The target is the endoribonuclease YbeY from Fastidiosibacteraceae: MLEIDINNPNALYLPAEDKLNTWAEHTLKFLNKAQAIISIEVVNADEMQHYNNNYRAKDKPTNILSFPFEAPPGLPKDNETEHFLGDLIICPEVLQKEAKEQHKLLDAHWCHILIHGILHLVGYDHIDEEDALEMESIEIALLAELGIDNPYVEK

The starting design is a 71-residue minibinder: QEEMTEEDRRNHPMSERLRNMLRRMLKEAKELLKRLEEEDEEGNEEAIKETRKLIKILKKLLRRKRKPKGN

Here is the predicted structure of the unmutated complex.
Amino acid sequence: MLEIDINNPNALYLPAEDKLNTWAEHTLKFLNKAQAIISIEVVNADEMQHYNNNYRAKDKPTNILSFPFEAPPGLPKDNETEHFLGDLIICPEVLQKEAKEQHKLLDAHWCHILIHGILHLVGYDHIDEEDALEMESIEIALLAELGIDNPYVEK
Amino acid sequence: QEEMTEEDRRNHPMSERLRNMLRRMLKEAKELLKRLEEEDEEGNEEAIKETRKLIKILKKLLRRKRKPKGN
Repeated sequence: MLEIDINNPNALYLPAEDKLNTWAEHTLKFLNKAQAIISIEVVNADEMQHYNNNYRAKDKPTNILSFPFEAPPGLPKDNETEHFLGDLIICPEVLQKEAKEQHKLLDAHWCHILIHGILHLVGYDHIDEEDALEMESIEIALLAELGIDNPYVEK
Repeated sequence: QEEMTEEDRRNHPMSERLRNMLRRMLKEAKELLKRLEEEDEEGNEEAIKETRKLIKILKKLLRRKRKPKGN
């Protein structure tokens, strides 16, 4: 069972919650995760700029920040700690700008960025070329199953 | 109870869900420690030691600056 906790205090744009749930459940099925808890915080560009500067030393907004939860040794296992994947901080303004610049449907771009964020929460990265190709190939396959074109072939 | 300010949010990049989870666990660990110490039973020494270690870890997590993955 997937649980998504969404915090959107400024009522910024989101795709419909049932779409977000569908996309996340699709991703988790690929990952063989029968249960997961994900927290999403929706922030404006100014808030994201502060987070990105504070945590990555880049004084500009970005589309998403992913904070995986890794339980320390000795933490008691219960349903919440065993299945909590971590936090996503998402900036709709940046996603909208990116979708426009890349000539993508906004919700298709949201779907990609959400999948991307979830893969990061479970430990995928793209630091080197081999890892990037693996992560990208998973994203492409999941998006294709959802009827969304490969995001990596257009510029 | 105080609402989270913009400065607090920026300085504690931890979702409310995660914060409440860690606070719940800290509370439970403190209650367990109190029970173990009050029972005054032989054999509780290792459990007391591990519970104190867990409490220390949870307090550190609640104050630690987290590091995000790249986007």

On the target, the site takes in a helical patch around Tyr51 and Tyr55, strands carrying Phe67 and the acidic Glu3, Asp5 and Asp87, a loop from Pro72 to Pro76, and His116 and His120. The binder meets it with three helices, a connecting loop and a C-terminal tail.

Every structure here is computed, and so is every verdict on binding; nothing is measured. Each variant swaps binder residues in the best design so far, which we call the working design.

## Positions 24 and 66

We begin with Arg24Lys/Arg66Pro. Arg24 forms a salt bridge with target Glu80. Arg66, in the tail, pairs with target Asp87, lies against Phe67 and hydrogen-bonds to the nearby backbone.

Predicted binding is worse than that of the working design. Lys24 finds no lasting partner, and Pro66 keeps only the packing. Losing these polar links probably explains the drop.

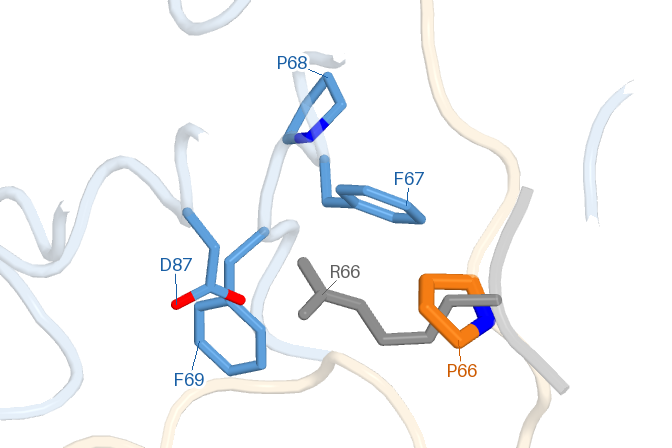
Arg66Pro by target Phe67 and Asp87, with the old side chain gray, the new one orange and target residues blue. Only one of the repeated predictions is pictured each time, with dashes for its possible hydrogen bonds; some don't hold up in repeat predictions, and the text doesn't count them.

## Positions 15, 61 and 65

Next is Ser15Tyr/Leu61Trp/Lys65His. Ser15 hydrogen-bonds to target Ser39 and Asp87, Leu61 rests on target Pro72, and Lys65 has no stable contact.

The modelled grip is far looser, and the binder cannot be placed reliably. A large ring may not fit where serine sits, but we cannot separate the swaps.

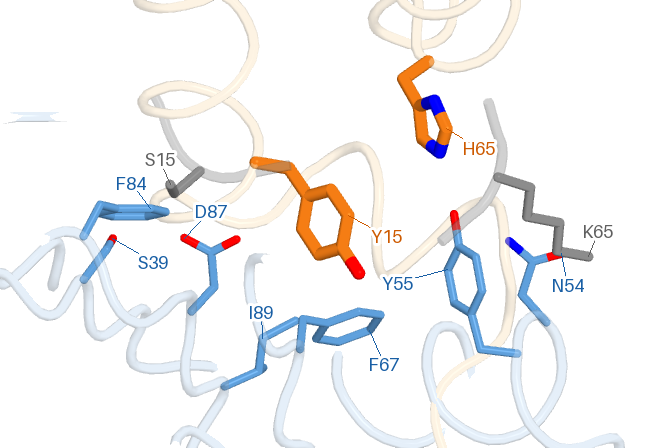
Ser15Tyr and Lys65His, overlaid on the earlier pose, near target Ser39, Tyr55 and Asp87.

## Positions 13, 25 and 57

Consider Pro13Met/Met25Leu/Ile57Leu. Pro13, in the connecting loop, touches target Tyr51, Tyr55 and Phe67. Met25 only grazes the target's Leu75 and Pro76, and Ile57 sits on its Pro72.

Here computed binding is stronger, and this becomes the working design. Met13 keeps the aromatic contacts, reaches target Glu41, Asp87 and Ile89, and makes a backbone hydrogen bond to Tyr55. Leu25 settles onto target Leu75 and Pro76, while Leu57 stays on Pro72. Fuller nonpolar packing is the likely gain, though no single swap can claim it.

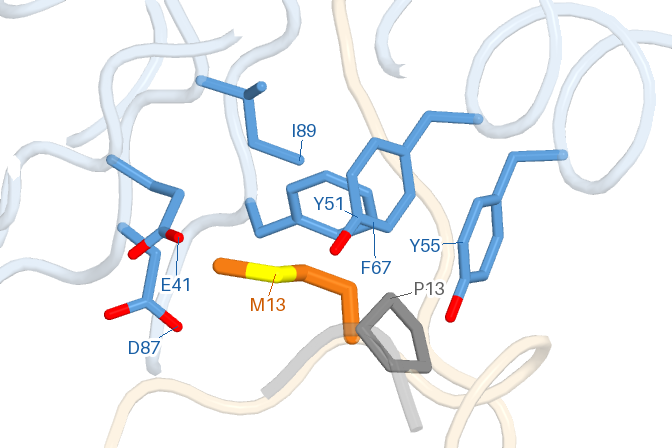
Pro13Met among target Tyr51, Tyr55, Phe67 and Ile89.

## Positions 17 and 66

Arg17Lys/Arg66Lys changes two arginines. Arg17, on the second helix, bridges to target Glu3, Asp5 and Glu80 and lies against Ile37 and Phe84. Arg66 pairs with target Asp87.

Binding is predicted to be far worse, with no trustworthy pose. Charge is preserved, so the loss may reflect arginine's flat guanidinium group, which can engage several oxygens at once.

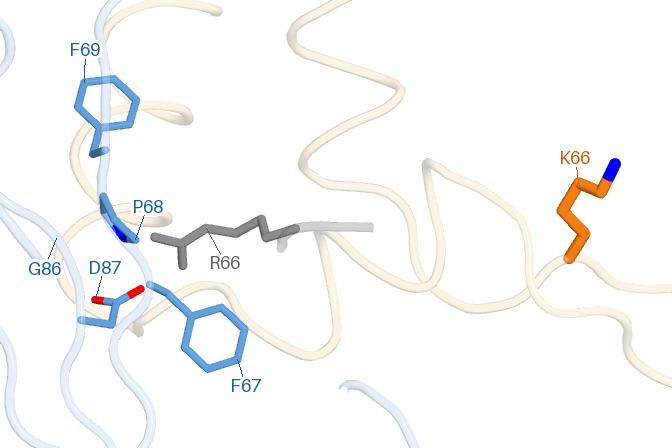
Arg66Lys, overlaid on the earlier pose, by target Phe67 and Asp87.

## Positions 11 and 70

In Asn11Gln/Gly70Phe, the original Asn11 hydrogen-bonds to target His50 and, through its backbone, to Asn54 and Tyr55. Gly70 brushes target Arg56, His120 and His126.

The expected grip is far looser, and the placement is uncertain. Phenylalanine could crowd the tail, or the longer glutamine could misplace a hydrogen bond.

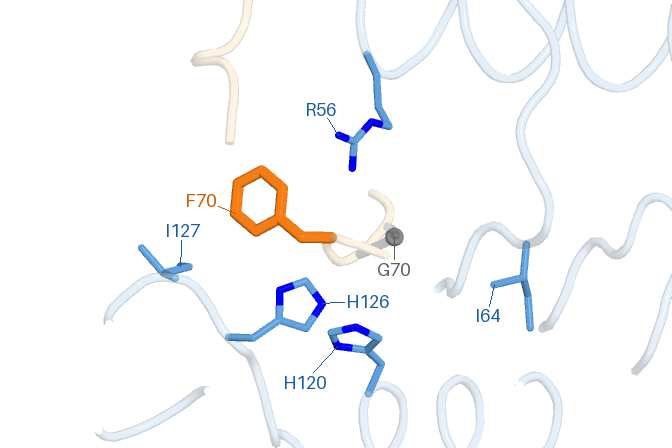
Gly70Phe near target Arg56, His120 and His126.

## Positions 61 and 68

Now take Leu61His/Pro68Lys. Leu61 contacts target Pro72, and the binder's Pro68 nestles among target Tyr55, Arg56, Leu65 and Phe67.

Modelled binding is far weaker, and the binder shifts. His61 still meets target Pro72, but Lys68 holds nothing. A long cation probably suits this largely nonpolar niche poorly, especially beside the target's Arg56.

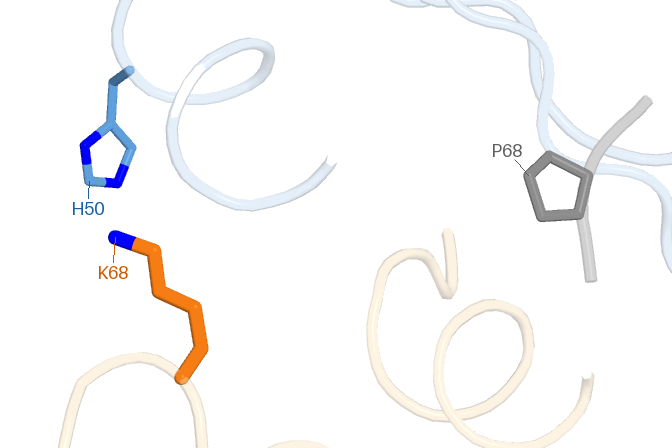
Pro68Lys, with the old binder overlaid on the new pose and target His50 shown.

## Positions 12, 24 and 25

His12Val/Arg24Tyr/Leu25Tyr follows. His12 skims target Tyr55, Arg24 bridges to target Asp78 and Glu80, and Leu25 covers target Leu75 and Pro76.

Predicted binding is worse than the working design's. Val12 remains peripheral, and Tyr24 loses the salt bridges. Tyr25 packs against target Pro76 and Thr81 and hydrogen-bonds to Asp78, which apparently does not make up for the lost charge pairing.

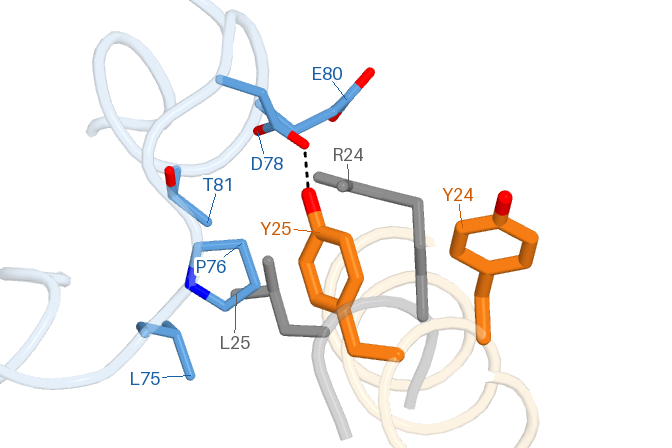
Leu25Tyr and Arg24Tyr by target Pro76, Asp78, Glu80 and Thr81.

## Positions 58 and 70

Leu58Arg/Gly70Asp alters two light contacts: Leu58 with target Leu75, and Gly70 with the target's His120 and His126.

The computed grip is looser. Arg58 hydrogen-bonds to the backbone of target Gly74, and the Asp70 backbone to those histidines. However, binder Leu54 and Leu57 come off the target's Pro76 and Pro72, so the new bonds may cost more in packing than they return.

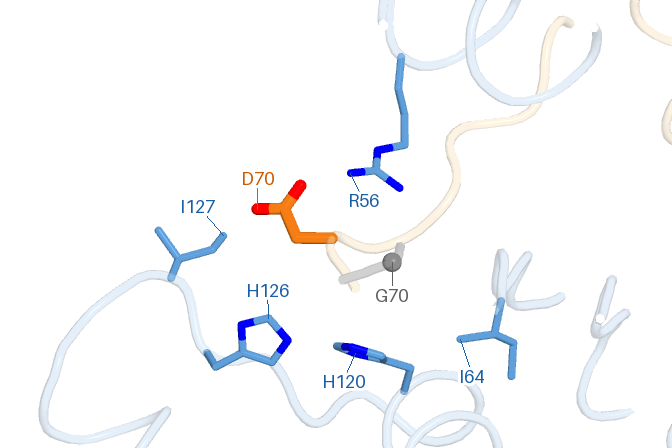
Gly70Asp near target Arg56, His120 and His126.

## Positions 11, 12 and 66

With Asn11Glu/His12Ser/Arg66Pro, we revisit Asn11's bonds around target His50, His12's glancing contact with target Tyr55, and Arg66's hold on target Phe67 and Asp87.

This variant's predicted binding is far weaker. Glu11 and Ser12 only graze target Tyr55, and Pro66 has no steady partner. Removing polar anchors in two regions at once probably accounts for it.

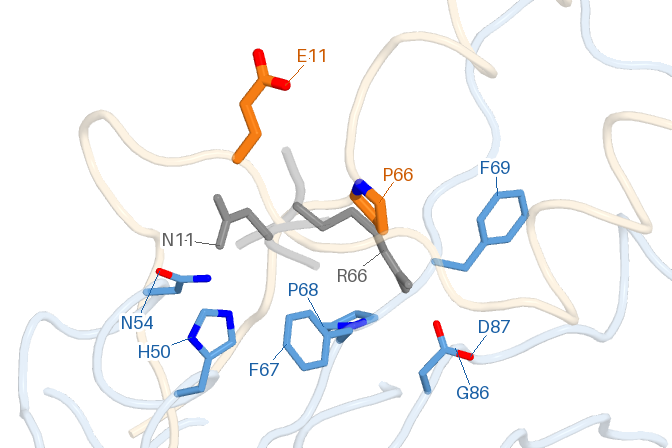
Arg66Pro and Asn11Glu with target His50, Asn54, Phe67 and Asp87.

## Positions 25, 54 and 67

Next comes Leu25Gln/Leu54Glu/Lys67Phe. Both leucines lie against target Pro76, Leu25 also against Leu75, while Lys67 hardly meets the target.

Binding is computed to be worse. Gln25 hydrogen-bonds to the backbone of target Pro76, Glu54 still lies against that proline, and the new phenylalanine adds little. Polar groups are plausibly a poor match for this greasy loop.

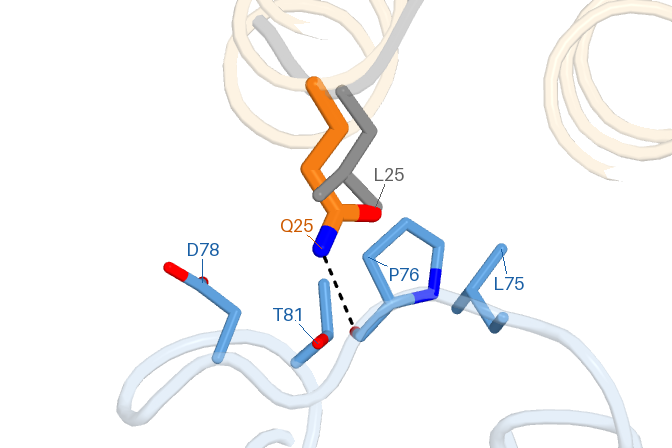
Leu25Gln by target Leu75, Pro76 and Asp78.

## Positions 61, 66 and 69

Leu61Ala/Arg66Tyr/Lys69Arg touches Leu61 on target Pro72 and Arg66 on target Asp87. Lys69 pairs backbones with target Ser66, packs against the target's Pro68 and His120, and bridges to Asp125.

The predicted grip is far looser. Arg69 reproduces the lysine's contacts, whereas Ala61 and Tyr66 make only faint ones. The missing Arg66 salt bridge is a likely contributor.

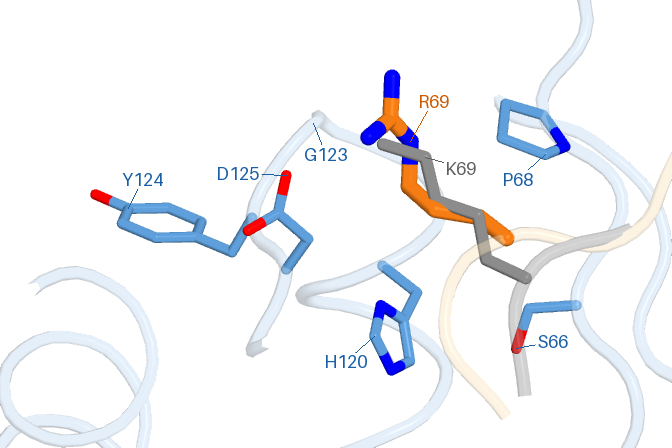
Lys69Arg by target Ser66, Pro68, His120 and Asp125.

## Positions 15 and 67

In Ser15Arg/Lys67Leu, the serine being replaced hydrogen-bonds to target Asp87, and the lysine scarcely touches the target.

Computed binding is far weaker, and no dependable pose emerges. Arginine might seem a natural partner for aspartate, but as with tyrosine earlier, position 15 may simply lack room.

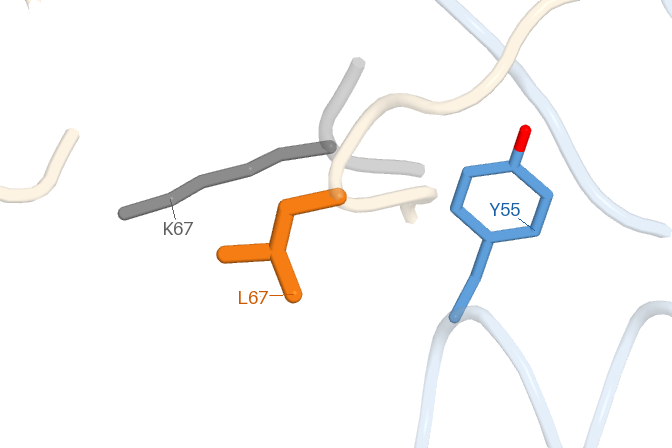
Lys67Leu with target Tyr55.

## Positions 10 and 61

Arg10Ala/Leu61Ala shortens two side chains. Arg10 has no persistent contact in the working design, and Leu61 rests on target Pro72.

Predicted binding is on par with the working design, which we keep. Ala10 grazes target His50, and Ala61 lets go of the target. Both side chains look dispensable, which points back to Arg66Tyr as the likelier trouble in the earlier Leu61Ala variant.

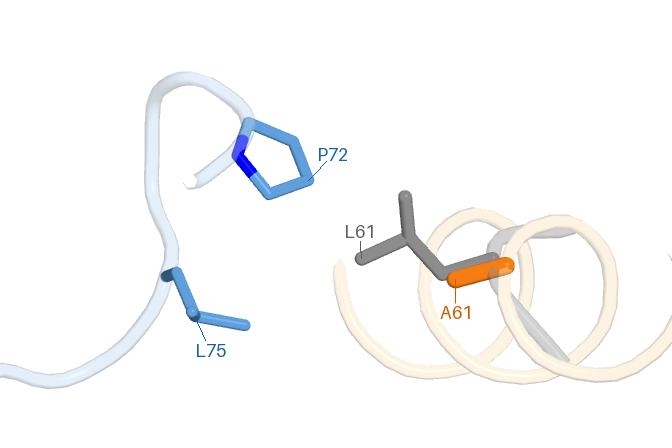
Leu61Ala near target Pro72 and Leu75.

## Positions 10 and 66

Arg10Ser/Arg66Lys pairs the unengaged Arg10 with Arg66, the partner of target Phe67 and Asp87.

The modelled grip is looser. Neither new residue holds the target, and binder Lys65 loses the contacts it has in the working design with target Asn54 and Tyr55. Since position 10 tolerates alanine, the likely lesson is that lysine cannot stand in for Arg66.

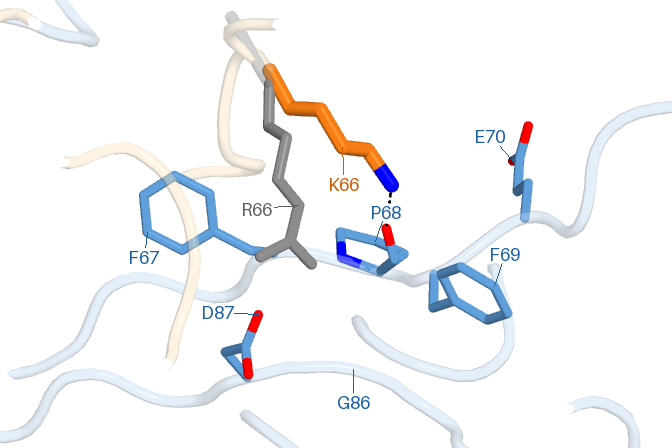
Arg66Lys by target Phe67 and Asp87.

## Positions 24, 66 and 68

Now Arg24Lys/Arg66Pro/Pro68Ala. Arg24 pairs with target Asp78 and Glu80, Arg66 with target Asp87, and the binder's Pro68 fills the niche by target Tyr55 and Leu65.

Expected binding is far weaker. Lys24 is disengaged, while Pro66 and Ala68 both lean on target Tyr55 and Phe67. The lost salt bridges probably matter; alanine's share cannot be isolated.

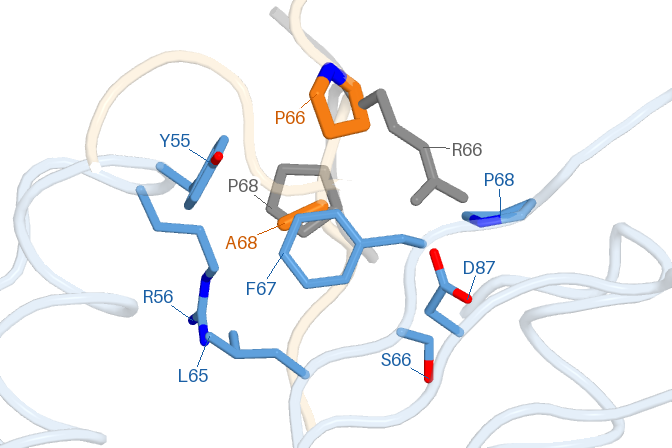
Pro68Ala and Arg66Pro by target Tyr55, Phe67 and Asp87.

## Positions 10 and 68

Arg10Asn/Pro68Arg replaces Arg10, which has no firm partner, and the proline tucked against target Tyr55, Arg56, Leu65 and Phe67.

Binding is predicted to be worse, and the binder moves. Asn10 holds nothing, and Arg68 merely brushes target His50. As with lysine, a long positive side chain seems unable to occupy the niche.

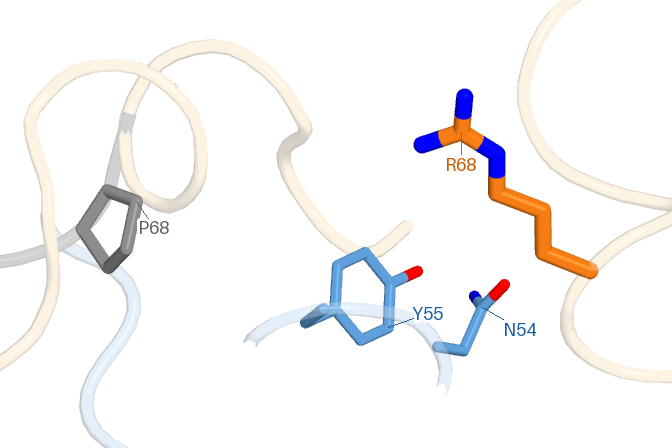
Pro68Arg, with the old binder overlaid on the new pose, and target Asn54 and Tyr55.

## Positions 17 and 57

In Arg17Gln/Leu57Phe, the outgoing Arg17 engages target Glu3, Asp5 and Glu80, and Leu57 sits on target Pro72.

The computed grip is far looser, with no credible placement. Glutamine cannot form salt bridges with that acidic cluster, a plausible cause, although the bulkier Phe57 may contribute.

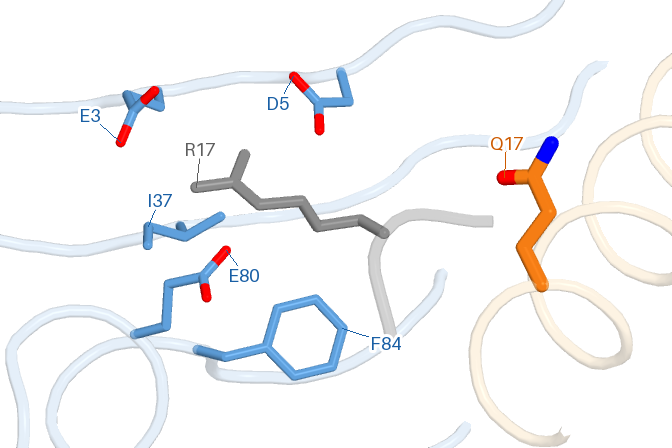
Arg17Gln, overlaid on the earlier pose, by target Glu3, Asp5 and Glu80.

## Positions 10, 65 and 66

Take Arg10Lys/Lys65Asn/Arg66Asp. Arg10 is unengaged, Lys65 bonds to the backbone of target Asn54 and lies on Tyr55, and Arg66 pairs with target Asp87.

Modelled binding is weaker. Lys10 and Asn65 have no lasting contacts, and Asp66 only skims target Tyr55 and Phe67. An acid replacing the partner of the target's Asp87 probably removes an attraction and may add repulsion.

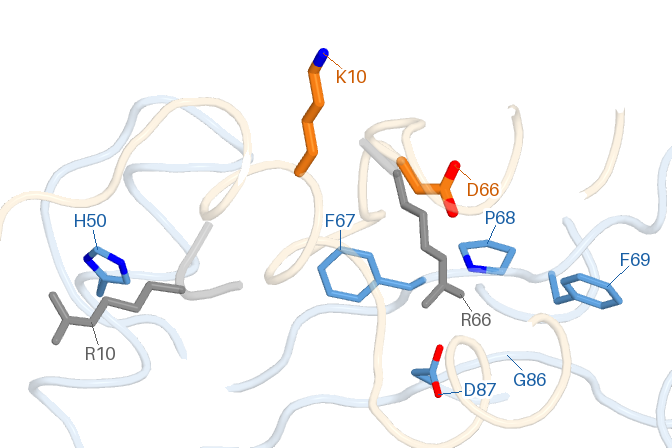
Arg66Asp and Arg10Lys with target His50, Phe67 and Asp87.

## Positions 68 and 69

Pro68Ala/Lys69Tyr changes neighbours in the tail. The proline contacts target Tyr55, Arg56, Leu65 and Phe67. The lysine pairs backbones with target Ser66, packs against the target's Pro68 and His120, and bridges to Asp125.

Predicted binding is better, and this becomes the working design. Ala68 stays on target Tyr55 and Phe67. Tyr69 keeps the backbone pairing and packing but gives up the salt bridge, and binder Ser15 gains a backbone hydrogen bond to target Asp87. An aromatic ring may sit well against proline and histidine, but the contacts do not clearly explain the gain, and neither swap is tested alone.

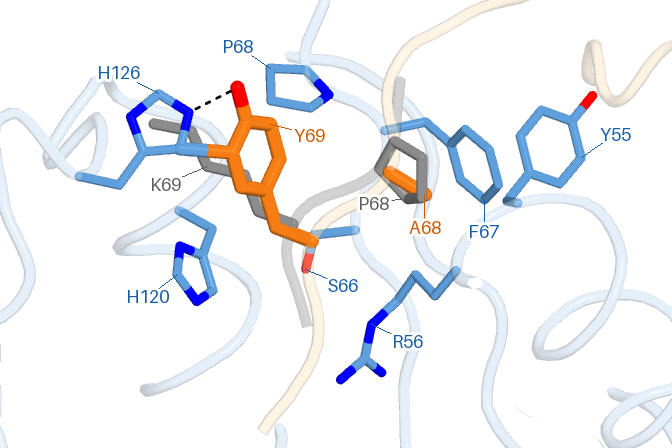
Lys69Tyr and Pro68Ala by target Tyr55, Ser66, Phe67, Pro68 and His120.

## What the target wants

That last variant is the best overall, carrying Pro13Met/Met25Leu/Ile57Leu and Pro68Ala/Lys69Tyr. Its interface is modelled with confidence, and its predicted binding is far better than the starting design's.

The final sequence is: QEEMTEEDRRNHMMSERLRNMLRRLLKEAKELLKRLEEEDEEGNEEAIKETRKLIKLLKKLLRRKRKAYGN

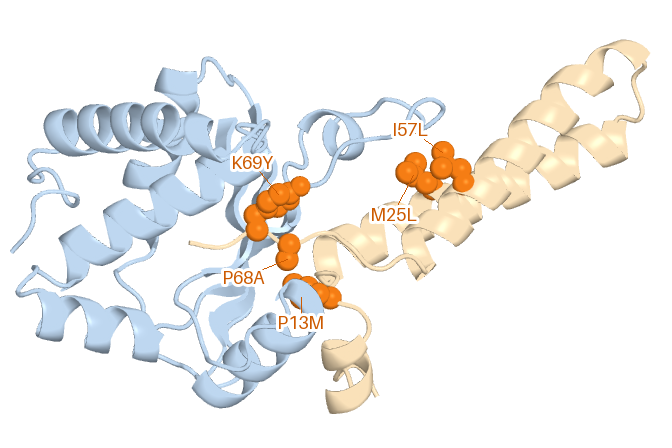
The final complex, with the target pale blue, the binder pale orange and side chains changed from the start as orange spheres.

Because the swaps come in groups, advice on any one position is an inference. The predictions favor arginine at binder positions 17, 24 and 66, facing the target's acidic groups: Glu3, Asp5 and Glu80; Asp78 and Glu80; and Asp87, respectively. Every variant replacing one of them is predicted to bind less well, even with lysine.

They also favor methionine at 13 against the target's aromatic patch, and leucines at 25, 54 and 57 along its proline-rich loop. Small, polar Ser15 and Asn11 are worth keeping. In the tail, they favor a compact nonpolar residue at 68, tyrosine at 69 with its backbone paired to target Ser66, and glycine at 70. Positions 10 and 61 appear to tolerate alanine.

What they suggest avoiding is bulk at 15, a long cation at 68, and trading salt bridges or nonpolar packing for scattered hydrogen bonds.